# Fitting a nanobody to a DUF3223 domain

The site on this DUF3223 domain-containing protein from Alphaproteobacteria posed a mixed chemical problem. Its strands exposed aromatic and aliphatic side chains among polar ones, with charged loops alongside. A binder had to cover the greasy parts without leaving nearby polar groups short of partners.

Target sequence: MGKKKPVNLSSGLTFEAAGKANAYFKKVLNDTPLDQAVSPDNLSNVLALYKDYCNAVPGHDVPHKPINVFRRWNNDERPNGSYVTTSCFYVHFDNGAEKAFSYSKAVSAIANHFG

Starting nanobody: QVQLVESGGGLVQAGGSLRLSCAVSGRTLNIAMMGWFRQAPGKEREFVATIVVSTGFPLYADSVKGRFTISRDTAKNMVFLQMNSLKIEDTALYYCAVLRYLRRRGGRPSEFKYYWGQGTQVTVSS

Computed backbone of the complex, before any changes:
């Protein structure tokens, strides 16, 4: 019986498998009110997810320090020209900039790169 | 329109204290975060301290942690920065900032936008 790829975050939070990490961050996102900041109890783990994602993806890093994370709608254009709206994490940086990221892509990248 | 008016800057000797104030008026609904940023001559604007409106949770730049305290008066839409143990390197133009989210009709995604004050000068001398 083969092991799933573990996810071990730089915050110290660990998961035996990527599926468990996905479920965890899905709950964190869904528990965060739209347009509001991630709770203080969850902030360090979501920031660690983002930081570890950036380390797992060459050239993905940003030269500014992440300082907060919000739940916001992300407006994706579909191939037929219509839009789909989902919510995701938005990292806010020390220069006032922001960047969206997918927790599921982050988990997958970390699991494949480090696992 | 959102108006931000800073006050409390000035000249102070190293080791001294100042308290900055920022009054936020006009369209003040949907403020997600308030804070202070600073810009020294020839440098980029940098984060000093922020406070999340919904939780009251403060965050500080490493360079000011333990010396500066951010606080707010939620009823009056005011944010403050108590600056203690000031150092020469704290010399900068200090900007009040708010982050608003602007809801759009028909359930379309919110727009997040920073609004900035004109700044108040803090000068720390030896």
């Amino acid at each position: 019986m083969g092991k799933k790829k573990p996810v071990n975050l730089s915050s110290g939070l660990t998961f035996e498998a990527a599926g468990k990490a996905n479920a965890y961050f899905k709950k964190v996102l869904n528990d965060t009110p739209l347009d509001q900041a991630v709770s203080p109890d969850n902030l360090s783990n979501v920031l660690a997810l983002y930081k570890d994602y950036c380390n797992a993806v060459p050239g993905h890093d940003v030269p500014h320090k992440p300082i907060n994370v919000f739940r916001r709608w992300n407006n994706d254009e579909r191939p037929n020209g219509s839009y789909v709206t989902t919510s995701c994490f938005y990292v806010h940086f020390d220069n006032g900039a922001e960047k969206a990221f997918s927790y599921s892509k982050a988990v997958s990248a970390i699991a494949n790169h480090f696992g | 329109q959102v108006q931000l008016v800073e006050s409390g800057g000035g000249l102070v000797q190293a080791g001294g204290s100042l308290r900055l104030s920022c009054a936020v008026s006009g369209r003040t609904l949907n403020i997600a975060m308030m804070g202070w940023f600073r810009q020294a001559p020839g440098k980029e604007r940098e984060f000093v301290a922020t406070i999340v409106v919904s939780t009251g949770f403060p965050l500080y730049a490493d360079s000011v942690k333990g010396r500066f305290t951010i606080s707010r008066d939620t009823a009056k839409n005011m944010v403050f920065l108590q600056m203690n143990s000031l150092k020469i390197e704290d010399t900068a133009l200090y900007y009040c900032a708010v982050l608003r989210y602007l809801r759009r009709r028909g359930g379309r995604p919110s727009e997040f936008k920073y609004y900035w004050g004109q700044g108040t000068q803090v000068t720390v001398s030896s």

All structures and binding effects here were computed, and confirming them would take experiments. Numbering runs sequentially along each chain rather than by an antibody scheme.

In the starting model, all three CDRs met the target, and the framework helped. Binder Phe47 lay against target Ile67 and Asp94, pairing backbones with the latter, and binder Asp62 formed a salt bridge with target Lys65. Each variant was made from the running best, initially this design.

## 1. Ser54 to Asn and Phe112 to Tyr

Binder Ser54, in CDR2, hydrogen-bonded to target Gln36, while Phe112, in CDR3, rested against target Asp35, Phe70, Arg72 and His92. The variant's predicted affinity stayed about level with the running best, so neither edit was kept.

Tyr112 retained those neighbours and added hydrogen bonds to target Asp35, and binder Gly107 gained one to target Asn75. Asn54 still touched target Gln36 but made no hydrogen bond. Gains and losses may have cancelled.

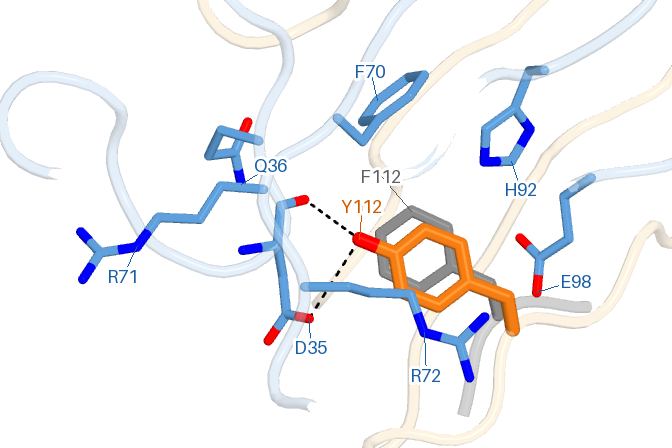
Phe112 to Tyr near target Asp35, Phe70, Arg72 and His92, with the old side chain gray, the new one orange and target residues blue. In every panel, a dashed line is a polar contact in that particular model; some don't hold up in repeat predictions, and the text doesn't count them.

## 2. Val53 to Thr and Pro109 to Ser

Binder Val53, in CDR2, had no lasting target contact, and Pro109, in CDR3, leaned on target Asn75. The pair was predicted to enhance affinity, and both edits were carried forward.

Thr53 remained out of contact, and Ser109 only grazed target Trp73, so the contacts did not explain the gain. Removing proline might have relaxed the loop, but neither edit was tested alone.

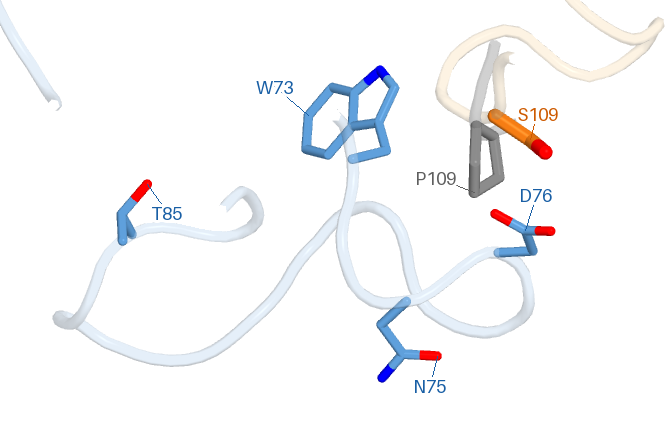
Pro109 to Ser near target Trp73 and Asn75.

## 3. Met33 to Thr

Binder Met33, in CDR1, lay against target Phe70. With Thr there, the modelled binder far outperformed the running best and replaced it.

Thr33 only brushed target Asn68 and Phe70, so extra contact was not the explanation. A long, flexible methionine may have crowded this spot, whereas compact, partly polar threonine could suit the border between an aromatic ring and an amide.

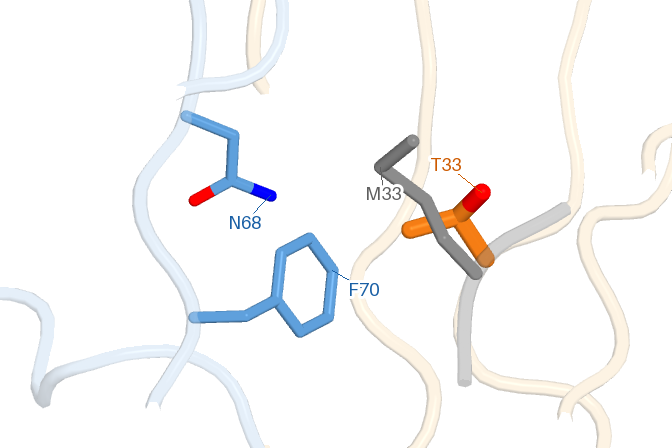
Met33 to Thr beside target Asn68 and Phe70.

## 4. Val52 to Asp and Phe112 to Met

Binder Val52, in CDR2, touched target Ala37, and Phe112 sat against target Asp35, Phe70, Arg72 and His92. Predicted affinity increased, and both edits joined the running best.

Asp52 hardly reached target Ala37, and Met112 kept its predecessor's partners except His92. Binder Thr33 settled against target Phe70 as Ala32 drew back, and binder Ser54 and Tyr101 lost their hydrogen bonds to target Gln36. Flexible methionine may have allowed a better fit around the target's ring, though the credit could not be divided.

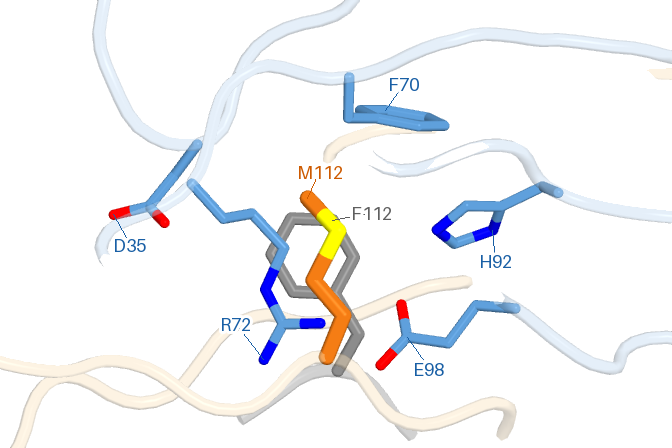
Phe112 to Met near target Asp35, Phe70, Arg72 and His92.

## 5. Asp52 to Tyr and Tyr101 to Asp

Binder Asp52 skimmed target Ala37, and Tyr101, in CDR3, rested on target Asp35. This form was predicted to perform far worse than the running best and was dropped.

Its binding arrangement was too uncertain for contacts to be read. Asp101 could have been repelled by target Asp35, or Tyr52 could have been too bulky.

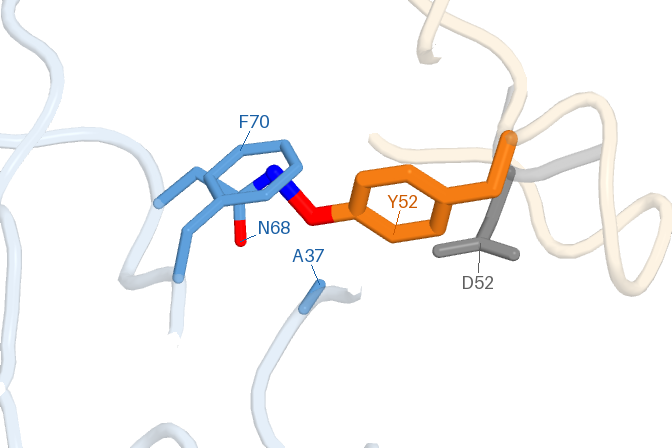
Asp52 to Tyr near target Ala37, Asn68 and Phe70.

## 6. Tyr114 to His

Binder Tyr114, in CDR3, covered target Gly96. The variant's predicted affinity sank far below the running best, and Tyr stayed.

His114 still met the glycine, but binder Thr33 lost its close contact with target Phe70. Glycine leaves backbone exposed for a broad ring to lie on, and the smaller, more polar histidine probably did this less well.

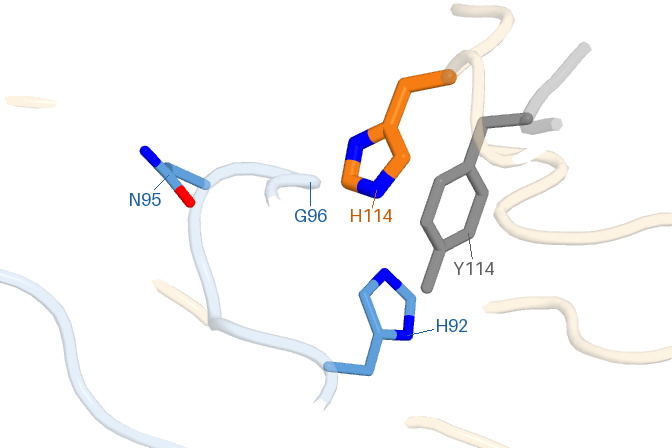
Tyr114 to His near target His92, Asn95 and Gly96.

## 7. Gly56 to Asp and Phe57 to Leu

In CDR2, binder Gly56 made no regular target contact, while Phe57 lay against target Pro40. The pair was predicted to lower affinity sharply and was discarded.

Leu57 still reached the proline, and Asp56 found no partner. Elsewhere, two contacts of the running best disappeared: binder Phe37 against target Gly96, and the backbone hydrogen bond from binder Gly107 to target Trp73. Aromatic rings stack well on proline, and glycine permits unusual turns, so either edit could have been costly.

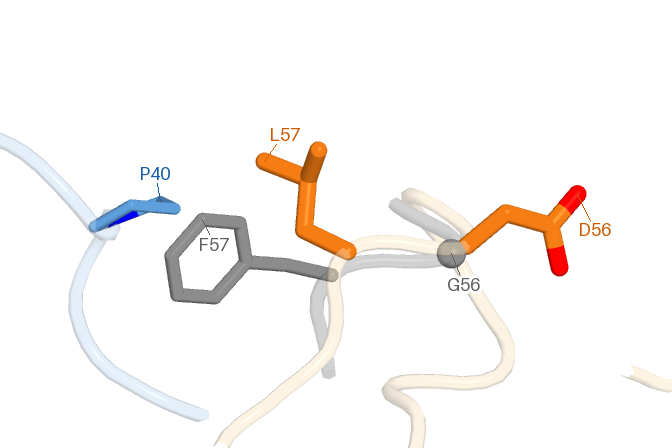
Phe57 to Leu and Gly56 to Asp near target Pro40.

## 8. Leu99 to Phe and Arg108 to Val

In CDR3, binder Leu99 nestled against target Phe70 and His92, and Arg108 lightly touched target Trp73, Asn75 and Thr85. The modelled binder badly underperformed the running best, which stood.

Phe99 kept both partners, Val108 lost target Asn75, and binder Ala32 moved against target Phe70. Binder Arg103 lost a salt bridge to target Asp35, and Gly107 lost its bond to target Trp73, suggesting that CDR3 had shifted.

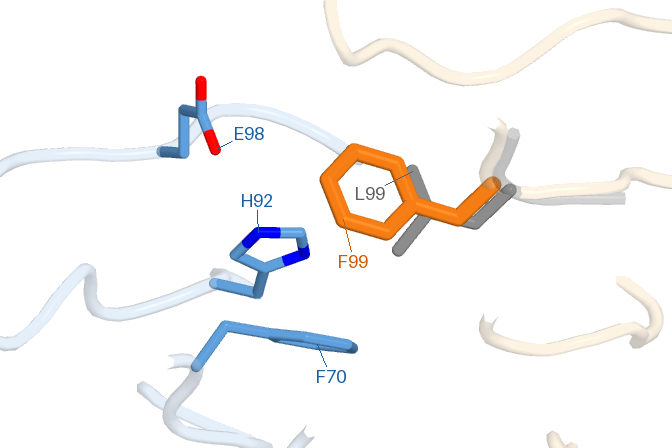
Leu99 to Phe near target Phe70, His92 and Glu98.

## 9. Arg105 to Ser

Binder Arg105, in CDR3, made only a glancing contact with target Asn75. Predicted affinity was roughly maintained, and the edit was not adopted.

Ser105 had no persistent target contact, so the arginine's length and charge apparently contributed little.

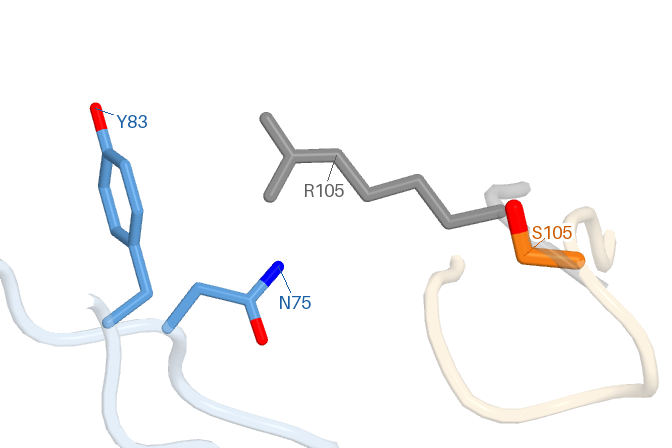
Arg105 to Ser near target Asn75 and Tyr83.

## 10. Tyr101 to Thr and Met112 to Tyr

Binder Tyr101 rested on target Asp35, and Met112 spanned target Asp35, Phe70 and Arg72. In the prediction, this form did far worse than the running best, and both edits were set aside.

Thr101 scarcely reached target Asp35, and Tyr112 kept Asp35 and Arg72 but lost Phe70. Thinner coverage may have been responsible. Tyr112 had been tolerated in variant 1, so any fault in it probably depended on its surroundings.

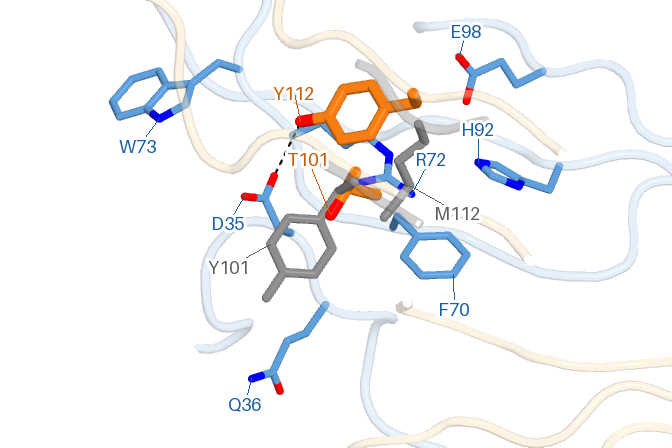
Met112 to Tyr and Tyr101 to Thr near target Asp35, Phe70 and Arg72.

## 11. Tyr101 to Ser

Here the binder ring resting on target Asp35 was replaced on its own. Predicted affinity stayed about level with the running best, which kept Tyr101.

Ser101 touched the aspartate and hydrogen-bonded to it, perhaps compensating for the missing ring. Binder Arg108 gained a backbone bond to target Asn75 as Gly107 lost its bond to target Trp73. A ring therefore seemed dispensable, although Thr101, despite its hydroxyl, had not made serine's bond.

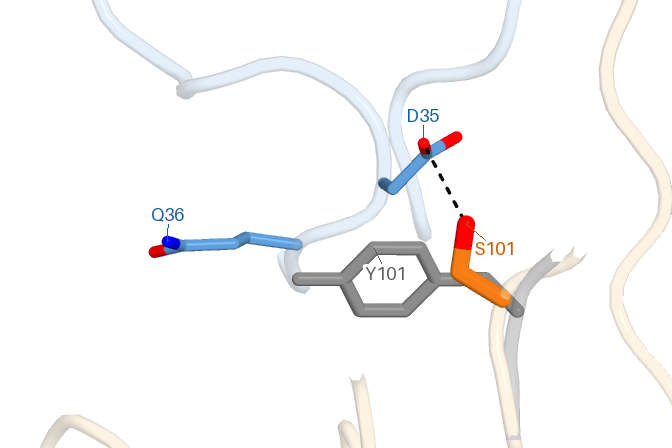
Tyr101 to Ser beside target Asp35 and Gln36.

## 12. Leu99 to Phe

Binder Leu99, against target Phe70 and His92, was now changed alone. The edit was predicted to lower affinity and was not kept.

Phe99 met the same partners, and binder Ala32 again moved against target Phe70. The larger, rigid ring probably fitted less well than leucine. The loss was milder than in variant 8, suggesting that Arg108 to Val had added a cost there.

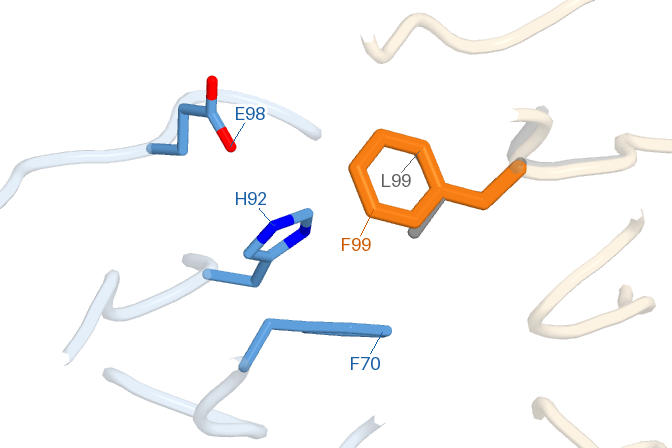
Leu99 to Phe alone, near target Phe70, His92 and Glu98.

## 13. Asp52 to Ala and Arg108 to Leu

Binder Asp52 grazed target Ala37, and Arg108 brushed target Trp73, Asn75 and Thr85. The modelled binder underperformed the running best and was dropped.

Ala52 made no stable contact, and Leu108 lost target Asn75. Binder Tyr101 regained its hydrogen bond to target Gln36, and binder Arg105 met target Tyr83. These gains apparently did not make up for replacing two charged side chains with nonpolar ones.

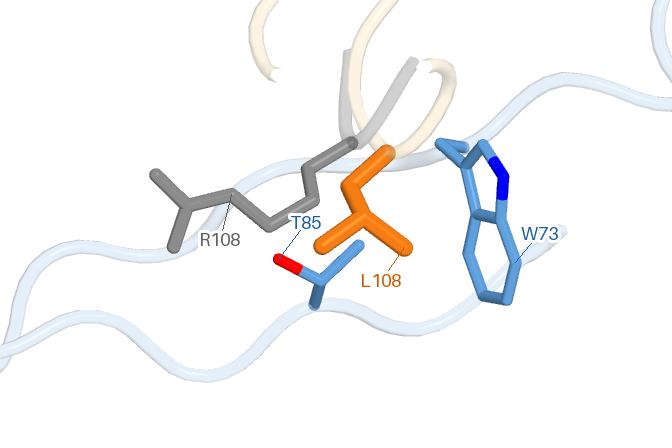
Arg108 to Leu near target Trp73 and Thr85.

## 14. Asp52 to Val and Arg108 to Gln

The same two binder residues, with their light contacts, were changed again, restoring the original valine. Predicted affinity decreased steeply, and neither edit was retained.

Val52 sat against target Ala37, binder Tyr101 bonded to target Gln36, and Gln108 only skimmed target Trp73. The contacts did not account for so large a loss. Asp52 or Arg108 may have mattered through loop shape or electrostatics.

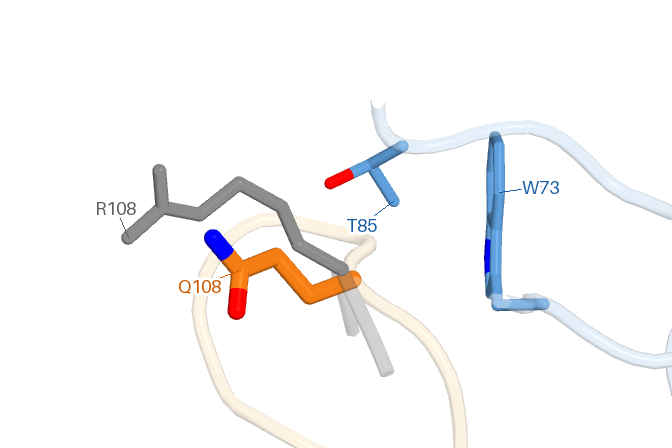
Arg108 to Gln near target Trp73 and Thr85.

## 15. Arg105 to Ile and Tyr114 to Asn

Binder Arg105 grazed target Asn75, and Tyr114 covered target Gly96. This form was expected to bind less well than the running best and was discarded.

Ile105 had no lasting contact, while Asn114 traded ring packing for a hydrogen bond to the target glycine's backbone. Given variants 6 and 9, losing tyrosine was the likelier cause, with the new bond perhaps softening the loss.

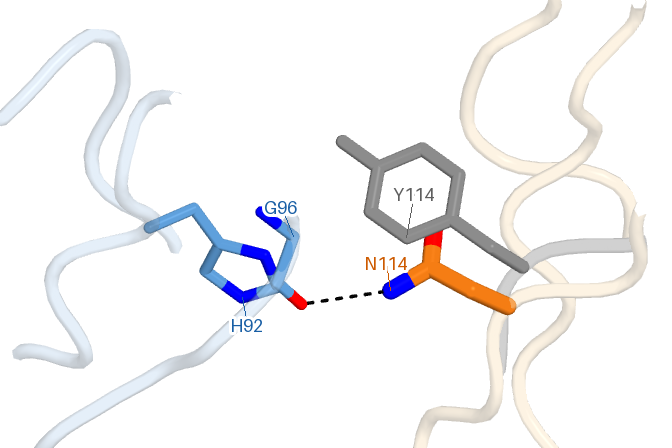
Tyr114 to Asn near target His92 and Gly96.

## 16. Ala32 to Leu

Binder Ala32, in CDR1, lightly touched target Asp35 and Phe70. Predicted affinity fell below the running best, so Ala stayed.

Leu32 pressed against target Phe70, while binder Thr33 lost its hold on that ring. As with Met33, extra bulk in CDR1 seemed to crowd this spot.

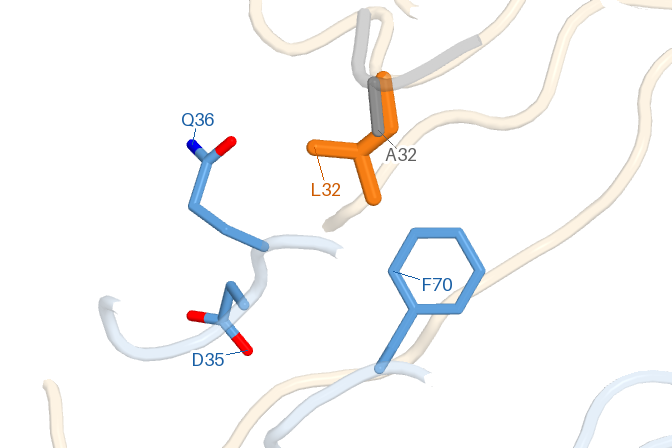
Ala32 to Leu near target Asp35, Gln36 and Phe70.

## 17. Arg105 to Gln and Ser109 to Leu

Binder Arg105 brushed target Asn75, and Ser109 brushed target Trp73 and Asn75. The pair was predicted to roughly preserve affinity, leaving the running best unchanged.

Gln105 made no consistent contact, and Leu109 only grazed target Asn75. Both positions appeared peripheral.

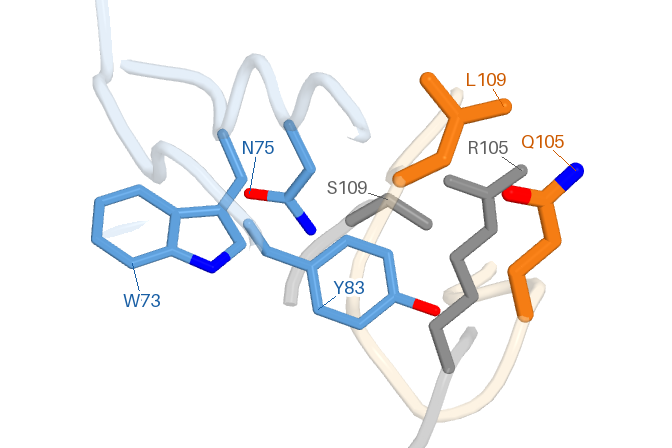
Ser109 to Leu and Arg105 to Gln near target Trp73, Asn75 and Tyr83.

## What the predictions favored

The overall best was variant 4, carrying Met33 to Thr, Val52 to Asp, Val53 to Thr, Pro109 to Ser and Phe112 to Met. It was predicted to bind far better than the start, with a confidently modelled interface.

Final nanobody: QVQLVESGGGLVQAGGSLRLSCAVSGRTLNIATMGWFRQAPGKEREFVATIDTSTGFPLYADSVKGRFTISRDTAKNMVFLQMNSLKIEDTALYYCAVLRYLRRRGGRSSEMKYYWGQGTQVTVSS

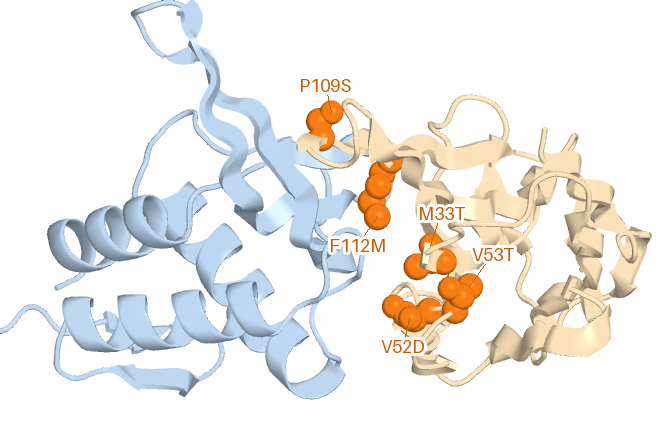
The final complex, with the target pale blue, the binder pale orange and side chains that differ from the start as orange spheres.

Around target Phe70, the predictions favored moderate bulk: binder Ala32, Thr33, Leu99 and, with less certain credit, Met112. At target Gly96 they favored the broad ring of binder Tyr114. Target Asp35 took a salt bridge from binder Arg103 and a hydrogen bond from Ser110, and accepted either Tyr or Ser at binder position 101.

Binder Phe37, Phe47, Leu59 and Asp62 supplied further contacts but were never varied. Binder Asp52, Gly56, Phe57 and Arg108 looked worth keeping, although they were only changed in paired edits, while positions 105 and 109 appeared tolerant.

The predictions argued against larger side chains at binder positions 32, 33 and 99, against giving up Tyr114 and, more tentatively, against an acid facing target Asp35. Added hydrogen bonds did not reliably improve predicted binding, and an uncrowded fit around target Phe70 seemed to matter more.